# Substitutions in a minibinder against a Pedobacter uracil-DNA glycosylase-like domain

The starting design is a 72-residue minibinder that rests its first and third helices against a uracil-DNA glycosylase-like domain-containing protein from Pedobacter. All structures and outcomes here come from computed models of the complex, not from measurement.

Target sequence: MYSVTEISRQYQPAKVLLLFVSEAPGGGDKHFYLGNTNLFRTIYLAFSEVFGDFKSVEDFLQFFKGTGCFLEHLTCTPIDKSSVKIRKNQRQGGIEQLAHKIRTYQPRLIMILMKSIEQEVKESIDLSGLSFIEEIAVTCYPAGTESNRLACIRDTRVIISKLASILT

Starting design: MSDSERDEEFREAITILRRLIREERPENGEEFRRDLAALAEFYRRYSSSGELTLSQREALVVIRFVIRKFAQ

The predicted pose of the binder on its target:
Amino acid sequence: MYSVTEISRQYQPAKVLLLFVSEAPGGGDKHFYLGNTNLFRTIYLAFSEVFGDFKSVEDFLQFFKGTGCFLEHLTCTPIDKSSVKIRKNQRQGGIEQLAHKIRTYQPRLIMILMKSIEQEVKESIDLSGLSFIEEIAVTCYPAGTESNRLACIRDTRVIISKLASILT
Amino acid sequence: MSDSERDEEFREAITILRRLIREERPENGEEFRRDLAALAEFYRRYSSSGELTLSQREALVVIRFVIRKFAQ
Repeated sequence: MYSVTEISRQYQPAKVLLLFVSEAPGGGDKHFYLGNTNLFRTIYLAFSEVFGDFKSVEDFLQFFKGTGCFLEHLTCTPIDKSSVKIRKNQRQGGIEQLAHKIRTYQPRLIMILMKSIEQEVKESIDLSGLSFIEEIAVTCYPAGTESNRLACIRDTRVIISKLASILT
Repeated sequence: MSDSERDEEFREAITILRRLIREERPENGEEFRRDLAALAEFYRRYSSSGELTLSQREALVVIRFVIRKFAQ
């Protein structure tokens, strides 16, 4: 089964500097790189607070790529939210594939976009054999409460500001 | 210089930044070099300023990144 969508490939930077990691790809016709997810709208807002509004989804995604940002998922397939046990198993089942991607990308910064996947993503980082990383940050998934959304925006702006420090 | 004048200069710099970061290649190199030079001059002017807003400081960080990416 394929874990990679065609749409995200055109937005992968040549050198991934900041890797965002979310839990799972969207179900159906929902995907971050289609610009139609709650996560996309939140990340978009964080960038737009610094740089002003973008003219389109495409305009933002090219800017996101141009700064060395990319987004991946812990799991290869959409999450089954009907069972806590199945969801936890899906998360654990994604650790090896994410580790392979992290090893391939060699990111300098990682933002974990949900506190509940922090342990699995950190296991992926360890398995990847990545010898150096500037920072691993964790934020709330931007759903449920306004506080979660605001924290995600704030933490995203903070890690964006660290990009220059890794280019010296 | 007033706060409103500084805000306008930042908007202009961000416009230049967004042209450069989109990876659209100018058909001649002169526009690209002119934009990069303008952004570098802007950075020099504001890089040590103590009167910037948080978002302006954040923008300068990304501006420096872009200048260095293309200064090769």

In binder helix 1, I14, L17 and I21 cover a patch around target F51 and F63. Binder R18 hydrogen-bonds to the backbone of target F51 and D53, and R22 pairs with target D59. In helix 3, E58 forms a salt bridge with target R157, V61, V62 and F65 supply nonpolar contacts, and K69 hydrogen-bonds to the backbone of target G66. All substitutions are in the binder. Each design is made from and compared with the reference, the best design so far.

## E58D and F65V

With E58D and F65V, the modelled interface deteriorates. In the reference, E58 pairs with target R157 and F65 lies against target L17, T67 and L167. Both replacements are shorter and may reach less well, but the variant cannot be placed reliably.

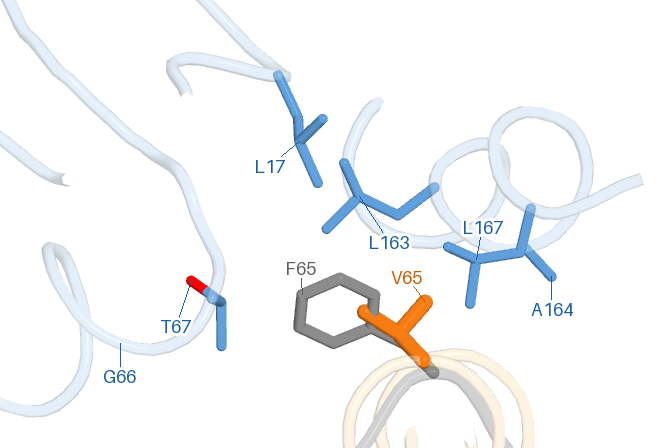
F65V near target L17, T67 and L167, with the old side chain gray, the new one orange and target residues blue. Each close-up shows one of several predicted models, with close polar atoms joined by dashes; the text goes by what most predictions agree on, which may be fewer bonds.

## S48N and S55V

The design carrying S48N and S55V underperforms in silico. Binder S48 sits in a loop without a lasting target contact, and S55 in helix 3 only grazes target E49, V50 and R157. These sparse contacts do not explain the result, and the new pose is uncertain.

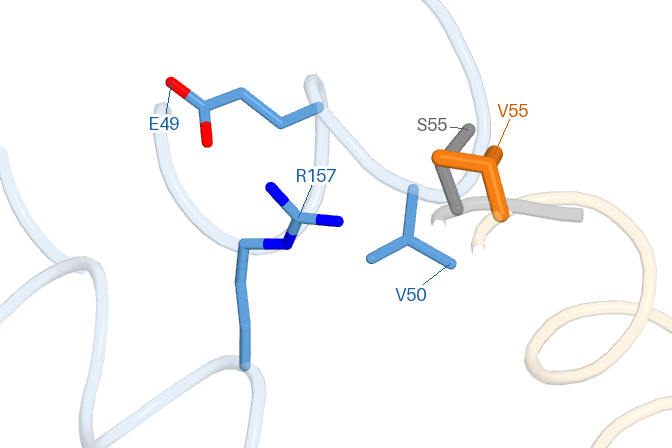
S55V beside target E49, V50 and R157.

## L20V, S55V and F65V

Predicted affinity rises with L20V, S55V and F65V, and this design becomes the reference. V55 now rests on target V50, and V65 meets target L163 and L167, while position 20 still has no regular partner. Binder V61 gains target L163 and V62 gains target T67, although I21 loses target G66. Helix 3 may seat more closely on this largely nonpolar surface. S55V and F65V each appeared in an inferior design, so their effects cannot be separated from the accompanying substitutions.

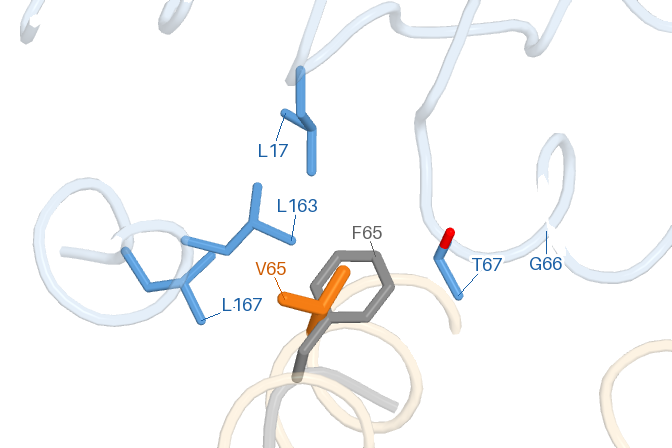
F65V among target L17, T67, L163 and L167.

## A59R and I67V

Adding A59R and I67V improves the modelled interface greatly, and both are carried forward. Where A59 in helix 3 hardly reached the target, R59 lies against target F51 and hydrogen-bonds to the backbone of V50. Elsewhere, binder E24 gains a salt bridge with target K65, and binder L17 leaves target F51. Position 67 has no persistent contact before or after, so the arginine is the likelier cause, though it is not tested alone.

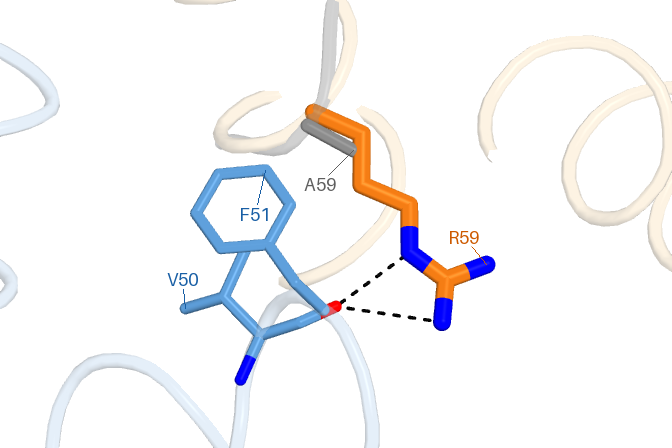
A59R beside target V50 and F51.

## R18K and E58K

Together, R18K and E58K are predicted to weaken binding sharply. In the reference, R18 hydrogen-bonds to the backbone of target F51, G52 and D53, contacts F54 and F63, and pairs with D59. Lysine keeps the charge but probably cannot reproduce that network, while K58 would face the like charge of target R157. No dependable pose is available to check either idea.

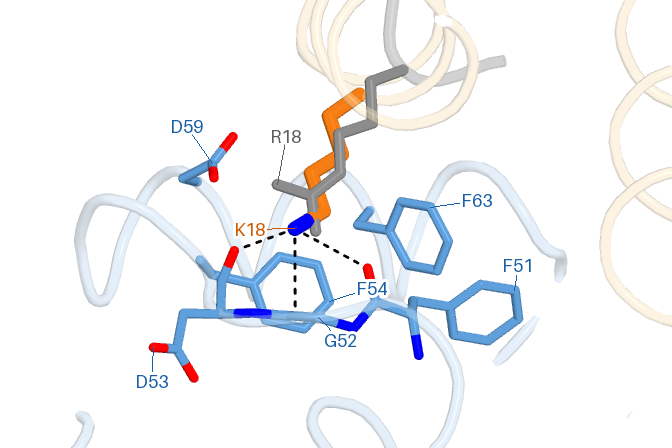
R18K with target F51, G52, D53 and D59.

## L17I, E58W and R64W

The combination of L17I, E58W and R64W is far inferior by the score. It alters the binder side chains that meet target F63, R157 and L167, respectively. Loss of the acid or the bulk of two tryptophans could be responsible, but the binder's placement is unresolved.

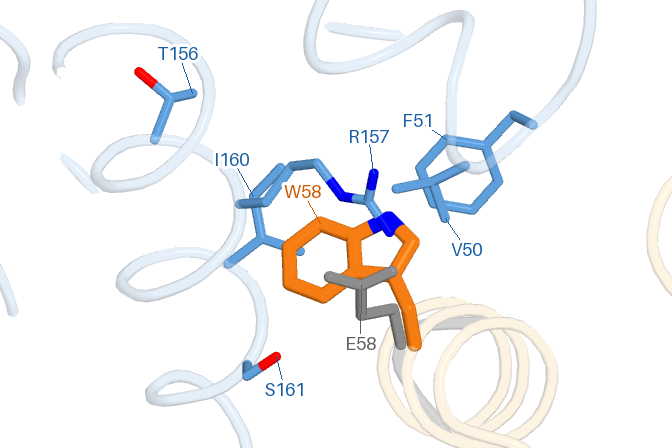
E58W laid onto the earlier design's pose, near target V50, R157 and I160.

## R59L and V62N

Predicted affinity falls steeply with R59L and V62N, and the binder adopts a different pose. Leucine cannot make the side-chain hydrogen bond that R59 donates to target V50, and asparagine puts a polar group where V62 met target F51 and T67. L59 instead touches target L167, and N62 bonds to the backbone of target A14 and K15. The move suggests that one or both original residues help position helix 3.

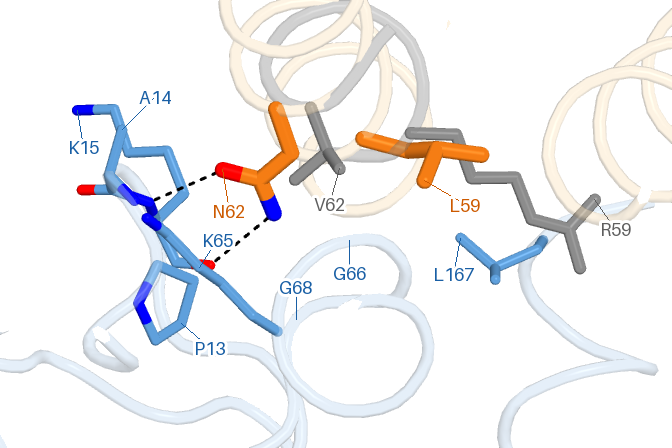
V62N and R59L near target A14, K15 and L167, with the old binder laid onto the new pose.

## I21L and R64D

With I21L and R64D, the design underperforms by a wide margin in silico. The pose shifts, and position 21 moves from target F63 and G66 to F51. The short, acidic D64 loses the contact that R64 made with target L167. Binder E24 also loses its salt bridge to target K65, and K69 its hydrogen bond to target G66.

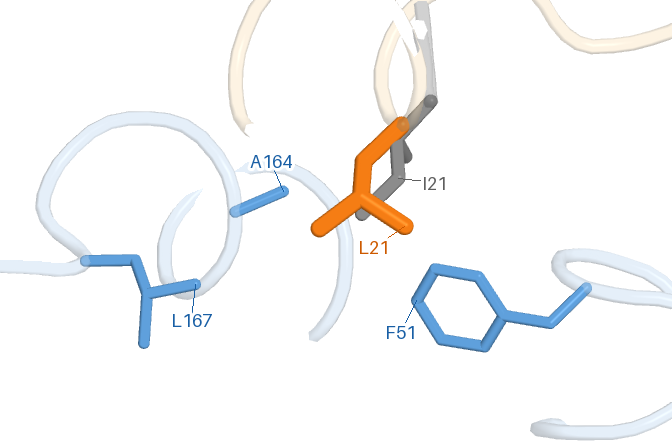
I21L near target F51, A164 and L167, with the old binder laid onto the new pose.

## V61Y and R64M

The modelled interface deteriorates markedly with V61Y and R64M. V61 touches target L163 and A164, whereas Y61 keeps only A164, perhaps because the ring fits poorly there. M64 merely brushes target L167, and the salt bridge from binder E24 to target K65 disappears.

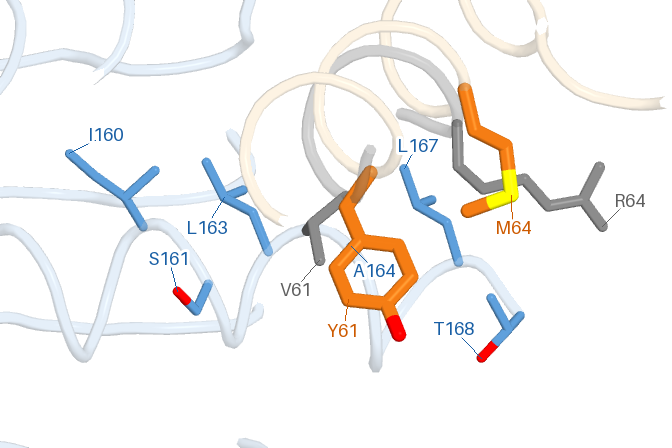
V61Y and R64M facing target L163, A164 and L167.

## E58F and R64K

E58F with R64K is predicted to weaken binding substantially. Phenylalanine cannot form the salt bridge with target R157, and lysine may cover target L167 less well than arginine does. The modelled complex is too uncertain to show new contacts.

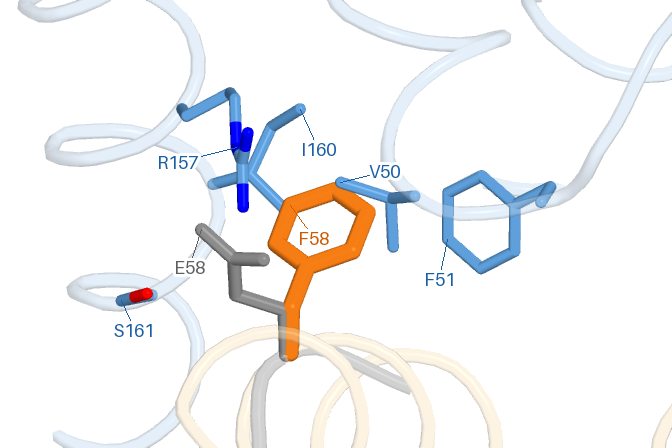
E58F laid onto the earlier design's pose, near target V50, R157 and I160.

## V55R and R68W

The design with V55R and R68W outperforms the reference in silico and replaces it. R55 keeps the contact with target V50 and adds hydrogen bonds to the backbone of target E49 and V50. Farther along helix 3, W68 gives up the hydrogen bond that R68 made to the backbone of target L167, but spreads over target L17, I166 and L167. Either gain may offset the loss of two other contacts, binder E24 with target K65 and binder V65 with target L167.

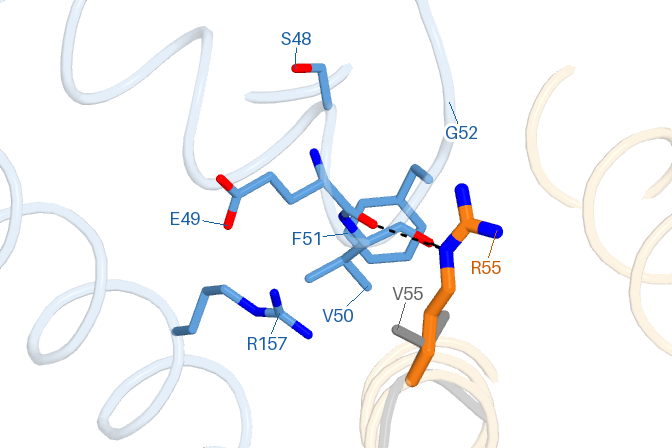
V55R beside target E49, V50 and R157.

## L54Y and E58M

L54Y and E58M give a design that is much inferior by the score. Y54 leans on target R157, which L54 scarcely reached, and M58 contacts target V50, R157, I160 and S161. The added packing apparently does not compensate for the missing salt bridge.

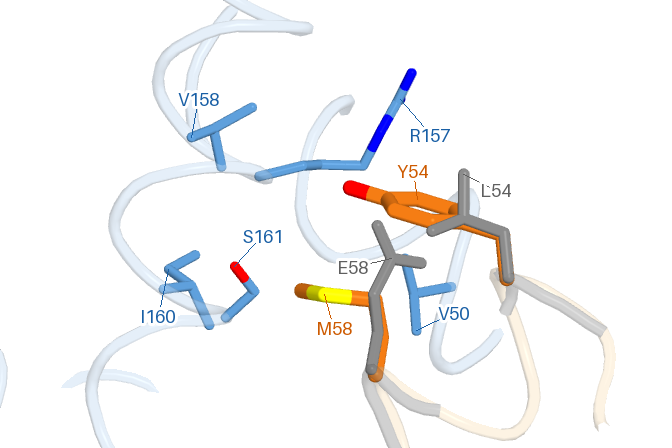
E58M and L54Y with target V50, R157, I160 and S161.

## L17M and E58I

Predicted affinity falls a long way with L17M and E58I. Binder M17 reaches target F51 as well as F63, R64 gains a hydrogen bond to the backbone of target L167, and K69 settles against target G66. I58 touches target V50 and S161 but cannot pair with R157, which again suggests that the charge matters more than extra contacts.

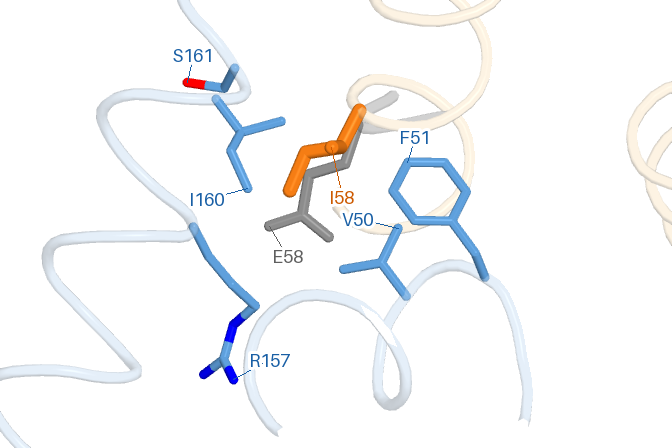
E58I near target V50, R157 and S161.

## R18M and R22E

After R18M and R22E, the modelled interface deteriorates severely, and no reliable pose emerges. Methionine lacks the hydrogen-bond donors that R18 directs at the backbone of target F51, G52 and D53. The pair also removes two positive charges near target D59 and adds a negative one, which may repel it.

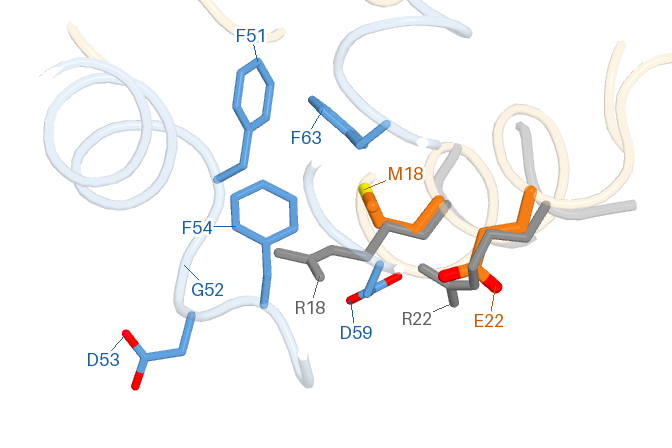
R18M and R22E laid onto the earlier design's pose, near target F51, D53 and D59.

## I14E and V65Q

The I14E and V65Q design underperforms heavily in silico. In the reference, I14 contacts target F51 and V65 contacts target L163. Burying polar groups against these nonpolar side chains is probably costly, although the variant's own contacts cannot be assigned.

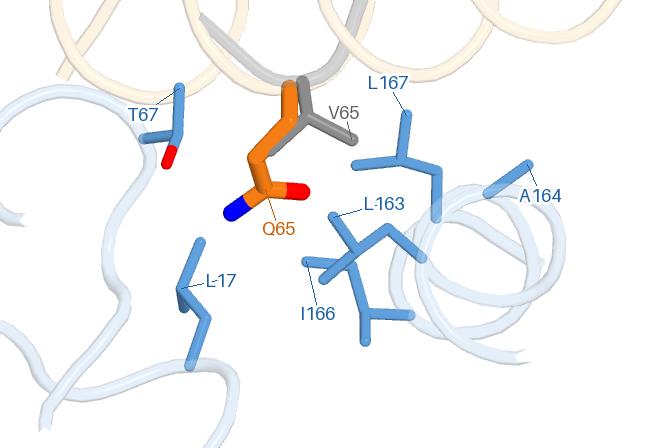
V65Q laid onto the earlier design's pose, near target L17, L163 and L167.

## R18I and E58N

A large drop in predicted affinity follows R18I and E58N. Neither neutral replacement can keep the corresponding salt bridge, to target D59 or R157, and an isoleucine side chain offers the target backbone no hydrogen bonds. Losing a polar anchor on each helix may explain why the pose is poorly defined.

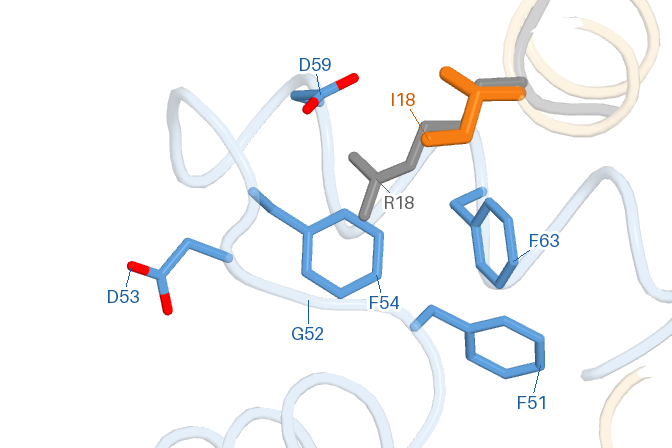
R18I laid onto the earlier design's pose, near target F51, D53, D59 and F63.

## R18Q and V66A

R18Q and V66A are predicted to weaken binding greatly. Glutamine can donate hydrogen bonds but is shorter than arginine and uncharged, and alanine trims the side chain that rests on target T67. Either change may contribute, and the model gives no trustworthy placement.

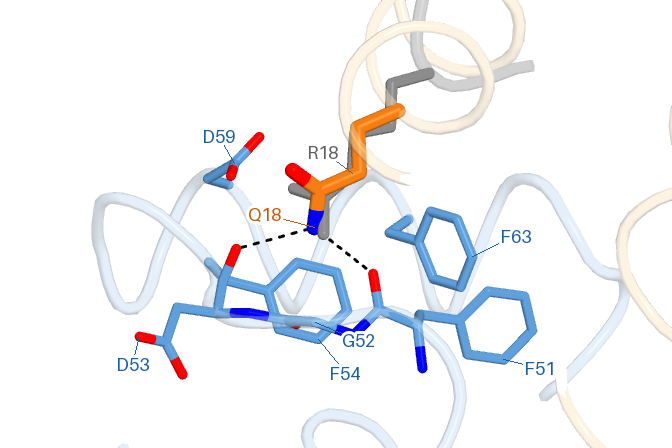
R18Q with target F51, G52, D53 and D59.

## L20V, S55R, A59R, F65V, I67V and R68W combined

The best design is the one obtained with V55R and R68W. It differs from the starting design by these six substitutions and is far superior to it by the score.

Final design: MSDSERDEEFREAITILRRVIREERPENGEEFRRDLAALAEFYRRYSSSGELTLRQRERLVVIRVVVWKFAQ

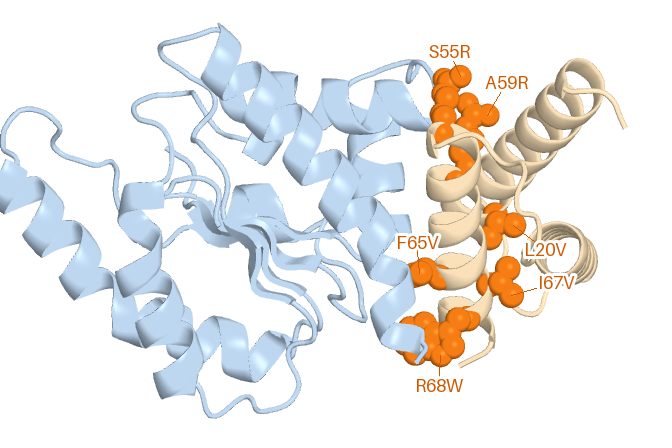
The final complex, with the target pale blue, the binder pale orange and side chains that differ from the start as orange spheres.

The predictions favor a nonpolar contact surface held by long, charged side chains. Arginines at binder positions 18, 55 and 59 hydrogen-bond to the target backbone from E49 to D53, where a helix ends in a loop. Binder R18 also pairs with target D59, E58 pairs with target R157, and K69 bonds to the backbone of target G66. Aliphatic residues at binder positions 14, 17, 21 and 62 cover target F51 and F63. Compact valines at 61 and 65 meet target L163, while binder R64 and W68 lie against target L167.

The predictions disfavor replacing binder R18, E58 or R64, even with a residue of like charge, since every design that does so is inferior. They also argue against polar residues at 14, 62 and 65 and a bulky ring at 61. Because every design changes several residues at once, these preferences remain inferences at any single position.